Client: My target is a GCN5-related N-acetyltransferase from Ferrimonas balearica.

Target sequence: MFTLPIDDDIKLALLGPEHAARLFELVLANRDHLSHFLAWPGLVQQQEDSRQYLCQMLGEYGEGHSLTCGVLLDNELVGMMDLRGLDARRVGVLGYWLAEAYQGRGIVTRAARGLIRYGFVQLELEKIELRCAVSNHRSQAVAERLGCELEGTLRRAELVNGHCFDHRVYGLMRNQWQSG

Starting minibinder: GEEEREVRIFGRPLRAVFVERGDEASVNVVDPRTGDRYKLNVQRRREDGRTRFRPYLFVFSRTAMPSAVSLEVEGDDEDLADVAAAFLRDLER

Computed backbone of the complex, before any changes:
């Protein structure tokens, strides 16, 4: 299994279809929490749905469209993180979710720093974007801790479970990114 | 094999590439105006002498998390491409 070590307890992993049961169980256990800002958790009804998702994301990686990883804390799957929308502009969009029980431990920020470094160094991206609902203060704090600059607000950007969210759009340019 | 058709997705006529292998087919559509991509995977299964189809539509935009829609459909020896086309038409309602 391909992994990207982040620190002593966190790594990112390209999950395969053999991880479908773990992913399905994690999503099911966190469906209400995740559904506040994400449209898809209610669509996950059986383990086969998670298997199809993992197969599809590996295909997307092979075609150069995205890099989608499981977030492992001490080898336990606790969430997902990705760089998506990869194209000739060398811009990627950072996305993630984390199980509720693991919030507040700095996991997203630590994992994101590692994936951002991978994006700039290995994928040769020029920019990484992060979008989050205006009311999602936790994700906005992550963007700010990562050194992202607020570029604007998109009004009525996404409909999620009957609620229409405005999005803040953050960007981090390669030349603003501080190498370690 | 591989085949191109025109499909309508949310009222927009788009070119779709159908690729079929055994009991699975994929349909790939790229909106040239936005770069949005749609991938439909259809799997044929045989249970108790019945043929069932499970389509998964993945929607990829630059700005939103990928999403998937699935609905199991029962059918009898239907062409995977025809099942895919029917599923896409139903999404327009």
């Amino acid at each position: 299994m391909f992994t990207l070590p982040i620190d002593d307890d966190i790594k990112l992993a390209l999950l395969g279809p053999e991880h479908a049961a773990r992913l399905f169980e994690l999503v099911l256990a966190n469906r209400d929490h995740l559904s506040h800002f994400l449209a898809w958790p209610g669509l996950v009804q059986q383990q086969e749905d998670s298997r199809q998702y993992l197969c599809q994301m590996l295909g997307e990686y092979g075609e150069g469209h995205s890099l989608t990883c499981g977030v492992l804390l001490d080898n336990e799957l606790v969430g997902m993180m990705d760089l998506r929308g990869l194209d000739a502009r060398r811009v990627g969009v950072l996305g993630y979710w984390l199980a509720e029980a693991y919030q507040g431990r700095g996991i997203v920020t630590r994992a994101a720093r590692g994936l951002i470094r991978y994006g700039f160094v290995q994928l040769e991206l020029e920019k990484i974007e992060l979008r989050c609902a205006v009311s999602n203060h936790r994700s906005q704090a992550v963007a700010e801790r990562l050194g992202c600059e607020l570029e604007g607000t998109l009004r009525r950007a996404e409909l999620v479970n009957g609620h229409c969210f405005d999005h803040r759009v953050y960007g981090l340019m390669r030349n603003q990114w501080q190498s370690g | 094999g591989e085949e191109e058709r025109e499909v309508r997705i949310f009222g927009r006529p788009l070119r779709a590439v159908f690729v079929e292998r055994g009991d699975e087919a994929s349909v790939n559509v790229v909106d040239p105006r936005t770069g949005d991509r749609y991938k439909l995977n259809v799997q044929r299964r045989r249970e108790d002498g019945r043929t069932r189809f499970r389509p998964y539509l993945f929607v990829f935009s630059r700005t939103a998390m990928p999403s998937a829609v699935s609905l199991e459909v029962e059918g009898d020896d239907e062409d995977l491409a025809d099942v895919a086309a029917a599923f896409l038409r139903d999404l327009e309602r």

How does the binder sit?

Consultant: Its strands lie against a helical stretch of the target. Binder Tyr56, Phe58 and Phe60 line the surface from target Asp49 to Glu60, while binder Arg37 and Lys39 pair with glutamates. A binder loop carrying Arg62, Thr63 and Ala64 reaches target Arg84, Asp87 and Arg131. The structures are predicted, and every outcome reflects a model's rating of the interface rather than a measurement.

Client: What does mutating binder Tyr56 to Arg do?

Consultant: The variant ranks worse. Tyr56 hydrogen-bonds to target Asp49 and rests against it and Gln52. Arginine could in principle pair with the aspartate, but the model cannot place this binder reliably, which suggests the ring's fit matters.

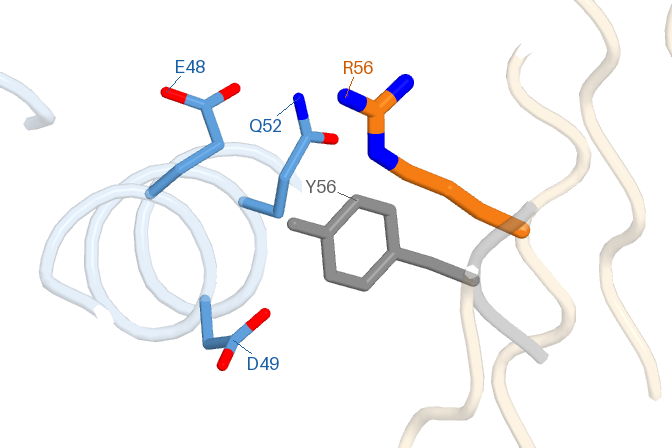
Binder Tyr56 (gray) to Arg (orange), with target Glu48, Asp49 and Gln52 in blue. These views use one predicted model apiece and draw its polar contacts as dashes; the text counts only contacts that most of the models share.

Client: And binder Thr63 to Ser?

Consultant: It ranks about the same, so the start remains the baseline. Threonine leans on target Arg131, whereas the smaller serine only grazes that area. Binder Lys39 also loses its salt bridges, at no evident cost.

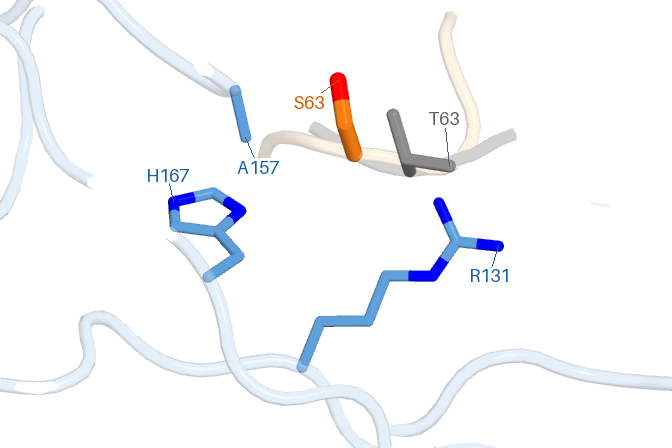
Binder Thr63 to Ser, with target Arg131, Ala157 and His167.

Client: What about binder Arg54 to Leu together with Phe60 to Tyr?

Consultant: That pair is a far poorer predicted binder. In the baseline, Arg54 skims target Gln46, Glu48 and Asp49, and Phe60 covers target Gln56, Met57 and Glu60. The variant has no dependable placement, and this result cannot separate the two mutations.

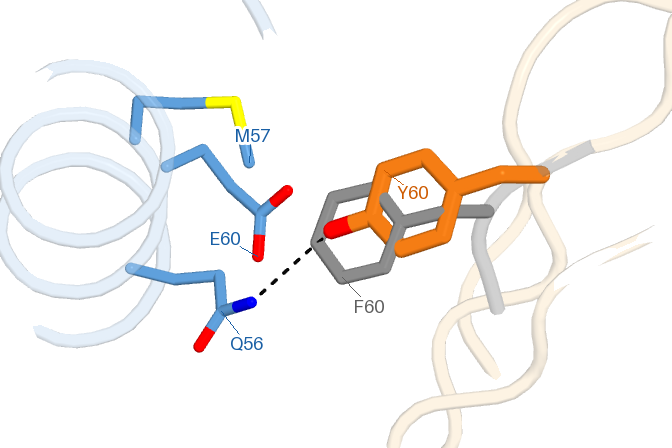
Binder Phe60 to Tyr, with target Gln56, Met57 and Glu60.

Client: How does binder Phe60 to Ile fare?

Consultant: It underperforms in silico, and its position on the target becomes uncertain. Isoleucine is still hydrophobic, but its short, branched shape probably cannot replace a flat ring across target Met57 and Glu60.

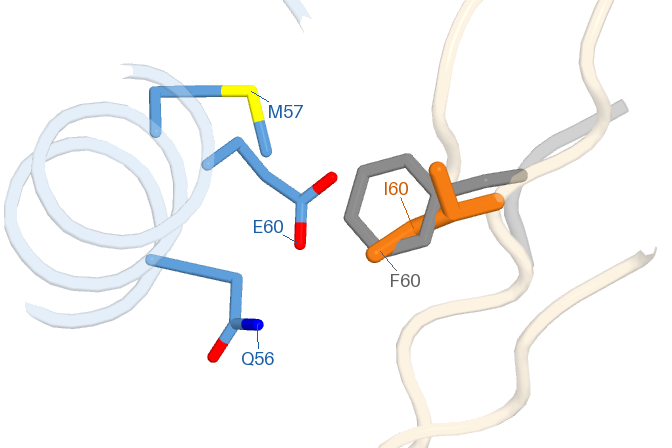
Binder Phe60 to Ile, beside target Gln56, Met57 and Glu60.

Client: Suppose binder Lys39 goes to Asn and Phe60 to Tyr?

Consultant: This variant ranks far worse, with no trustworthy binding arrangement. Asparagine cannot make the lysine's salt bridges to target Glu60 and Glu63. That may contribute, but the ring changes too, so neither mutation takes the blame alone.

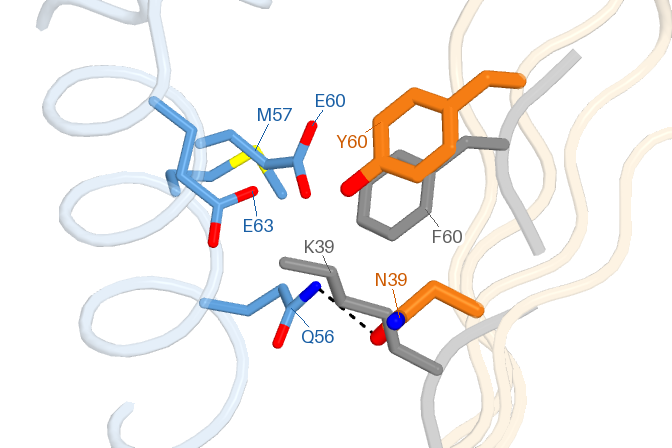
Binder Lys39 to Asn and Phe60 to Tyr, with target Gln56, Met57, Glu60 and Glu63.

Client: What happens with binder Phe58 to Ser?

Consultant: By the model, it is far less likely to bind. Phe58 nestles against target Gln52, Tyr53 and Gln56, in the middle of the binder's aromatic row. Serine presumably leaves that surface uncovered, and no convincing complex emerges.

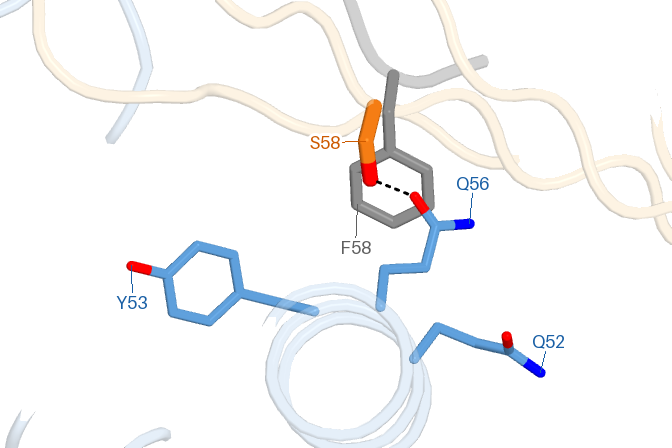
Binder Phe58 to Ser, with target Gln52, Tyr53 and Gln56.

Client: And binder Thr63 to Asp with Leu71 to Gln?

Consultant: The pair ranks better and becomes the baseline. Where threonine simply touches target Arg131, aspartate forms a salt bridge, and binder Ser61 and Arg62 gain backbone hydrogen bonds to target Arg84. Binder position 71 has no consistent target contact before or after. An acid suiting this arginine-rich patch is a plausible explanation, though neither mutation is assessed alone.

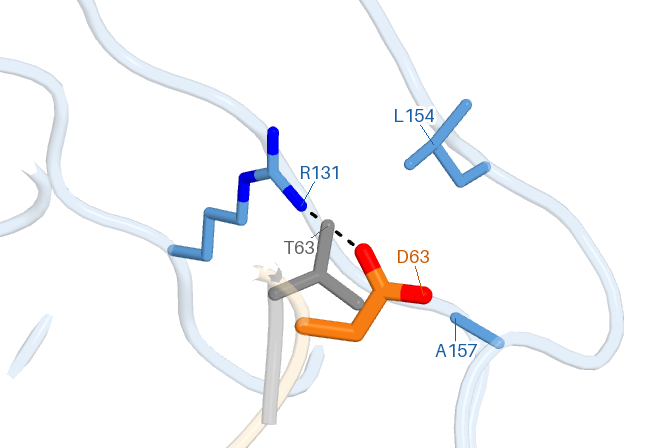
Binder Thr63 to Asp, with target Arg131, Leu154 and Ala157.

Client: From there, what about binder Asn41 to Leu?

Consultant: It outperforms the baseline in silico and is carried forward. In that baseline the asparagine only brushes target Gln56, and leucine is similarly light against Gln52 and Gln56. Its neighbours shift, however: binder Lys39 trades its salt bridges for a hydrogen bond and close contact with target Gln56, and binder Gln43 hydrogen-bonds to target Gln52. The benefit may therefore be indirect.

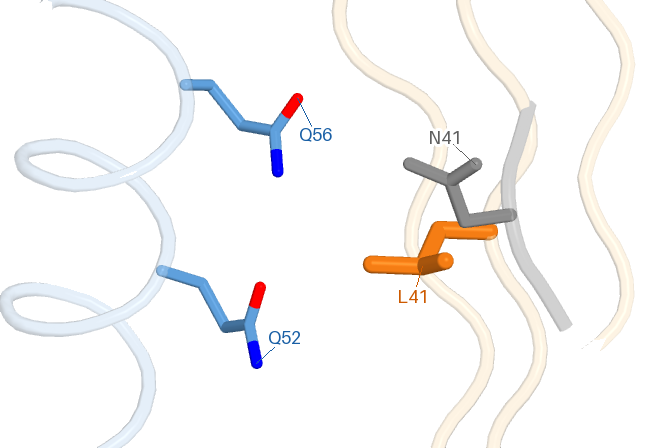
Binder Asn41 to Leu, with target Gln52 and Gln56.

Client: How about binder Arg37 to His?

Consultant: That gives a poorer predicted binder. Arginine forms a salt bridge with target Glu60 and lies against His65, while histidine hardly reaches either. Being shorter and mostly uncharged, it seems ill suited to this acidic spot.

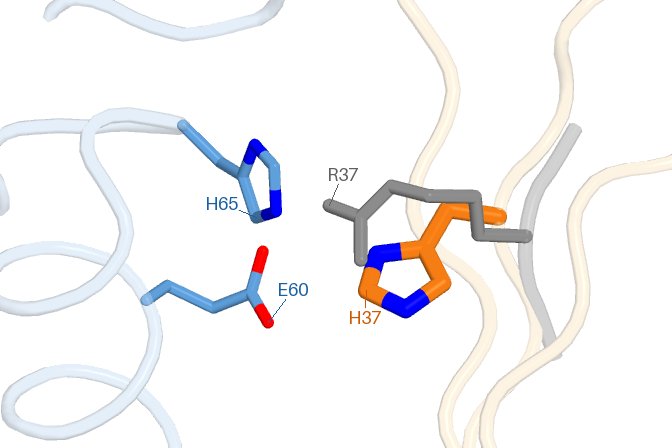
Binder Arg37 to His, with target Glu60 and His65.

Client: What if binder Lys39 goes to Tyr and Arg62 to Glu?

Consultant: The variant ranks far worse, and the model cannot settle where it sits. In the baseline, Lys39 hydrogen-bonds to target Gln56. Arg62 forms salt bridges with target Asp87 and Glu129, hydrogen-bonds to the Gly85 backbone and touches Val93. Although target Arg89 and Arg131 are nearby, a glutamate would face those acids and probably be repelled. The bulky tyrosine may also contribute.

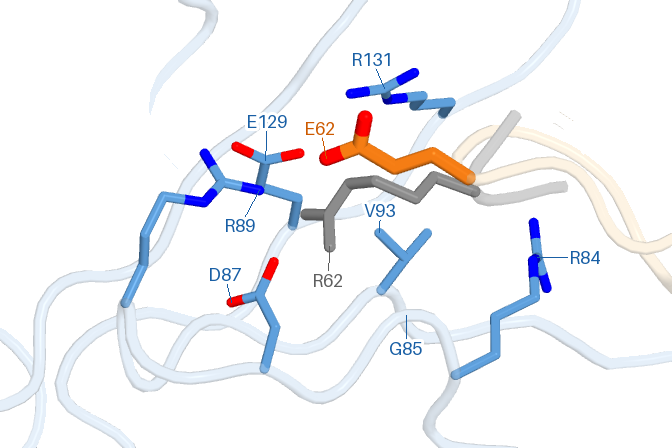
Binder Arg62 to Glu, laid onto the earlier design's pose, with target residues including Asp87, Arg89, Glu129 and Arg131.

Client: And binder Val69 to Tyr?

Consultant: This one is more likely to bind, by the model, and is the new baseline. Valine scarcely reaches target Leu43, whereas the larger ring settles against it, plausibly adding hydrophobic contact. Elsewhere, binder Lys39 regains its salt bridge to target Glu60, and binder Leu41 and Phe58 close up on target Gln56 and Tyr53, respectively. Binder Ser61 loses its backbone hydrogen bond.

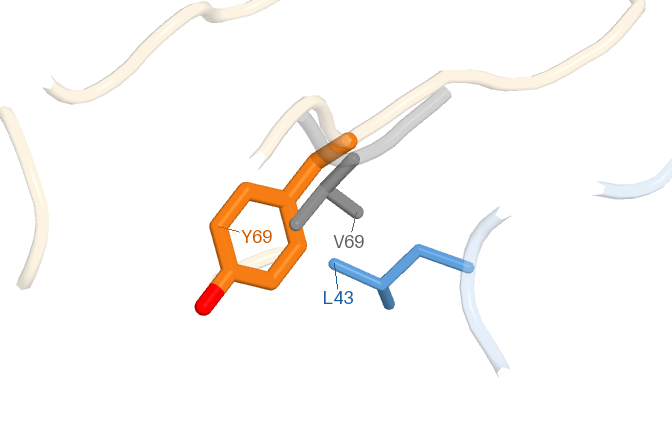
Binder Val69 to Tyr, with target Leu43.

Client: What does binder Phe58 to Tyr do?

Consultant: It underperforms by a wide margin in silico. The ring keeps target Gln56 but loses Gln52 and Tyr53, and binder Leu41 and Pro66 lose their contacts with target Gln56 and Met57. Only a hydroxyl is added, so I infer a snug site with little tolerance for extra bulk or polarity.

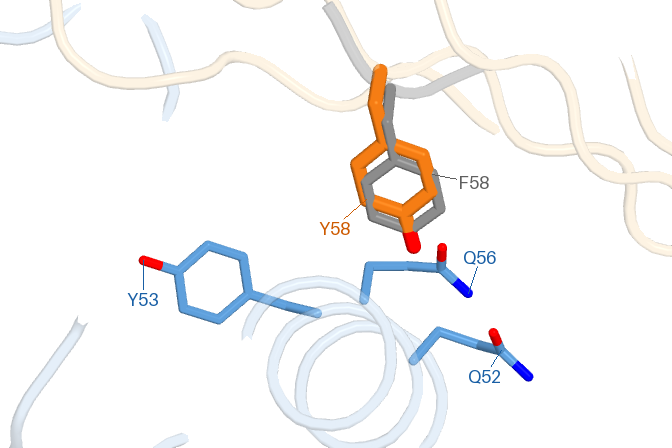
Binder Phe58 to Tyr, with target Gln52, Tyr53 and Gln56.

Client: And binder Phe60 to Tyr on its own?

Consultant: The ranking is essentially unchanged, and the baseline keeps phenylalanine. Either ring lies against target Met57 and Glu60, while binder Lys39 swaps its Glu60 salt bridge for closer contact with target Gln56. This hints that the earlier pairs containing Tyr60 suffer from losing binder Arg54 or Lys39, although their baseline is different and the combinations themselves could matter.

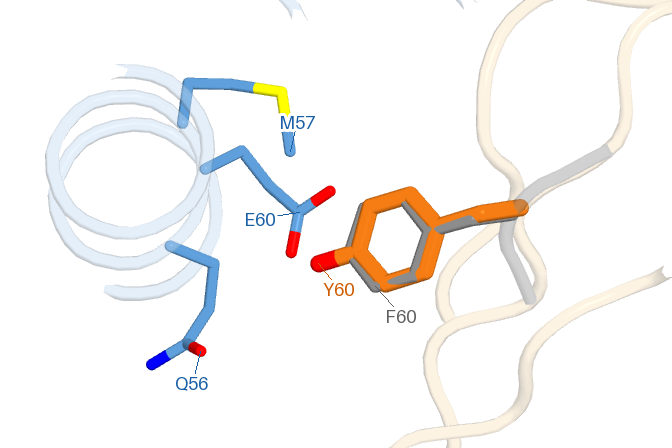
Binder Phe60 to Tyr, beside target Gln56, Met57 and Glu60.

Client: How does binder Ser61 to Trp fare?

Consultant: It is a much poorer predicted binder. Serine only skims target Arg84, and tryptophan finds no steady partner. Next door, binder Arg62 loses its backbone hydrogen bond to target Arg84, its salt bridge to Asp87 and its contact with Val93. The large ring probably disturbs how the loop sits.

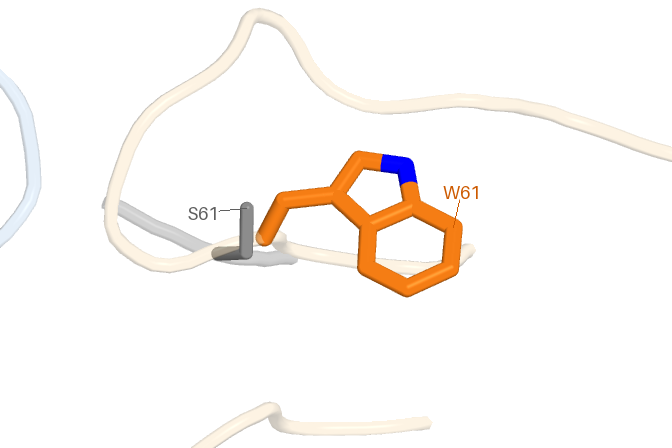
Binder Ser61 to Trp, with no target residue close enough to be drawn.

Client: What about binder Ala68 to Trp?

Consultant: It ranks worse. Alanine just brushes target Leu43, while tryptophan presses against Leu43, Val44 and Asp49. But binder Tyr69 loses its own contact with Leu43, binder Leu41 leaves target Gln56, and binder Arg62 loses its backbone bond to target Arg84. The new contacts appear to displace more useful ones.

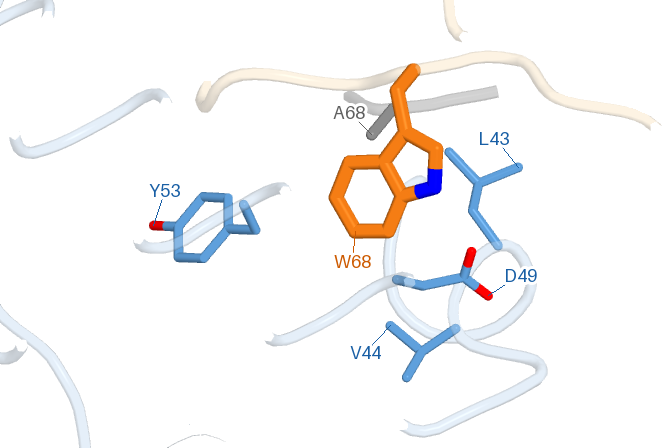
Binder Ala68 to Trp, with target Leu43, Val44, Asp49 and Tyr53.

Client: And binder Phe58 to Ser on the current baseline?

Consultant: Here too it is far less likely to bind, by the model. Of the ring's contacts with target Gln52, Tyr53 and Gln56, serine retains only a faint touch on Gln56. Hydrogen bonds from binder Lys39 to target Gln56 and binder Tyr56 to target Asp49 also go. New interactions, including binder Ser70 with target Asp49, apparently cannot compensate.

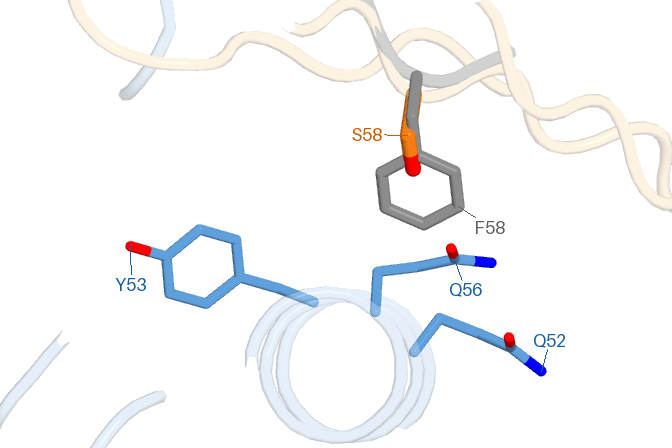
Binder Phe58 to Ser, beside target Gln52, Tyr53 and Gln56.

Client: Which design comes out best overall?

Consultant: The one combining binder Asn41 to Leu, Thr63 to Asp, Val69 to Tyr and Leu71 to Gln. It ranks far better than the start, and its interface is confidently predicted.

Its sequence: GEEEREVRIFGRPLRAVFVERGDEASVNVVDPRTGDRYKLLVQRRREDGRTRFRPYLFVFSRDAMPSAYSQEVEGDDEDLADVAAAFLRDLER

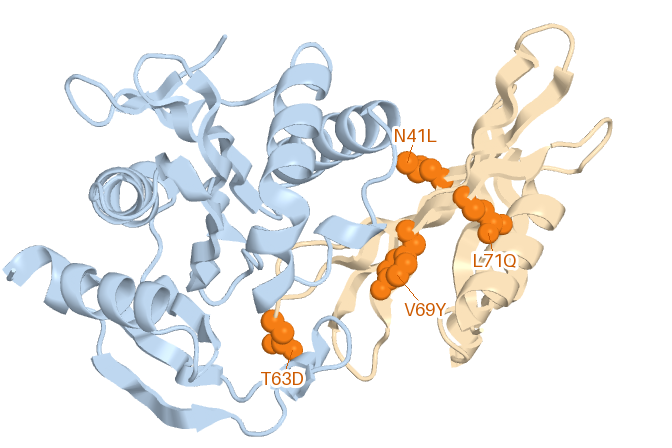
The whole final complex, with the target pale blue, the binder pale orange and side chains that differ from the start as orange spheres.

Client: So what does this target want from a binder?

Consultant: Along the target's helix, the predictions favor an aromatic row on the binder: tyrosine at 56 to hydrogen-bond with target Asp49, phenylalanine specifically at 58, and phenylalanine or tyrosine at 60. Around that row, they favor leucine at 41, tyrosine at 69 to reach target Leu43, and arginine at 37 facing target Glu60. Binder Lys39 and Arg54, which pair with target Glu60 and Asp49 in the best design, also look worth keeping.

In the binder's loop, they favor matched charges, with Arg62 toward target Asp87 and Glu129 and Asp63 toward target Arg131. The evidence for these, as for positions 39 and 54, comes from paired mutations. The predictions argue against removing the row's rings, adding a hydroxyl at 58, or placing tryptophan at 61 or 68, where bulk seems to cost neighbouring residues their contacts.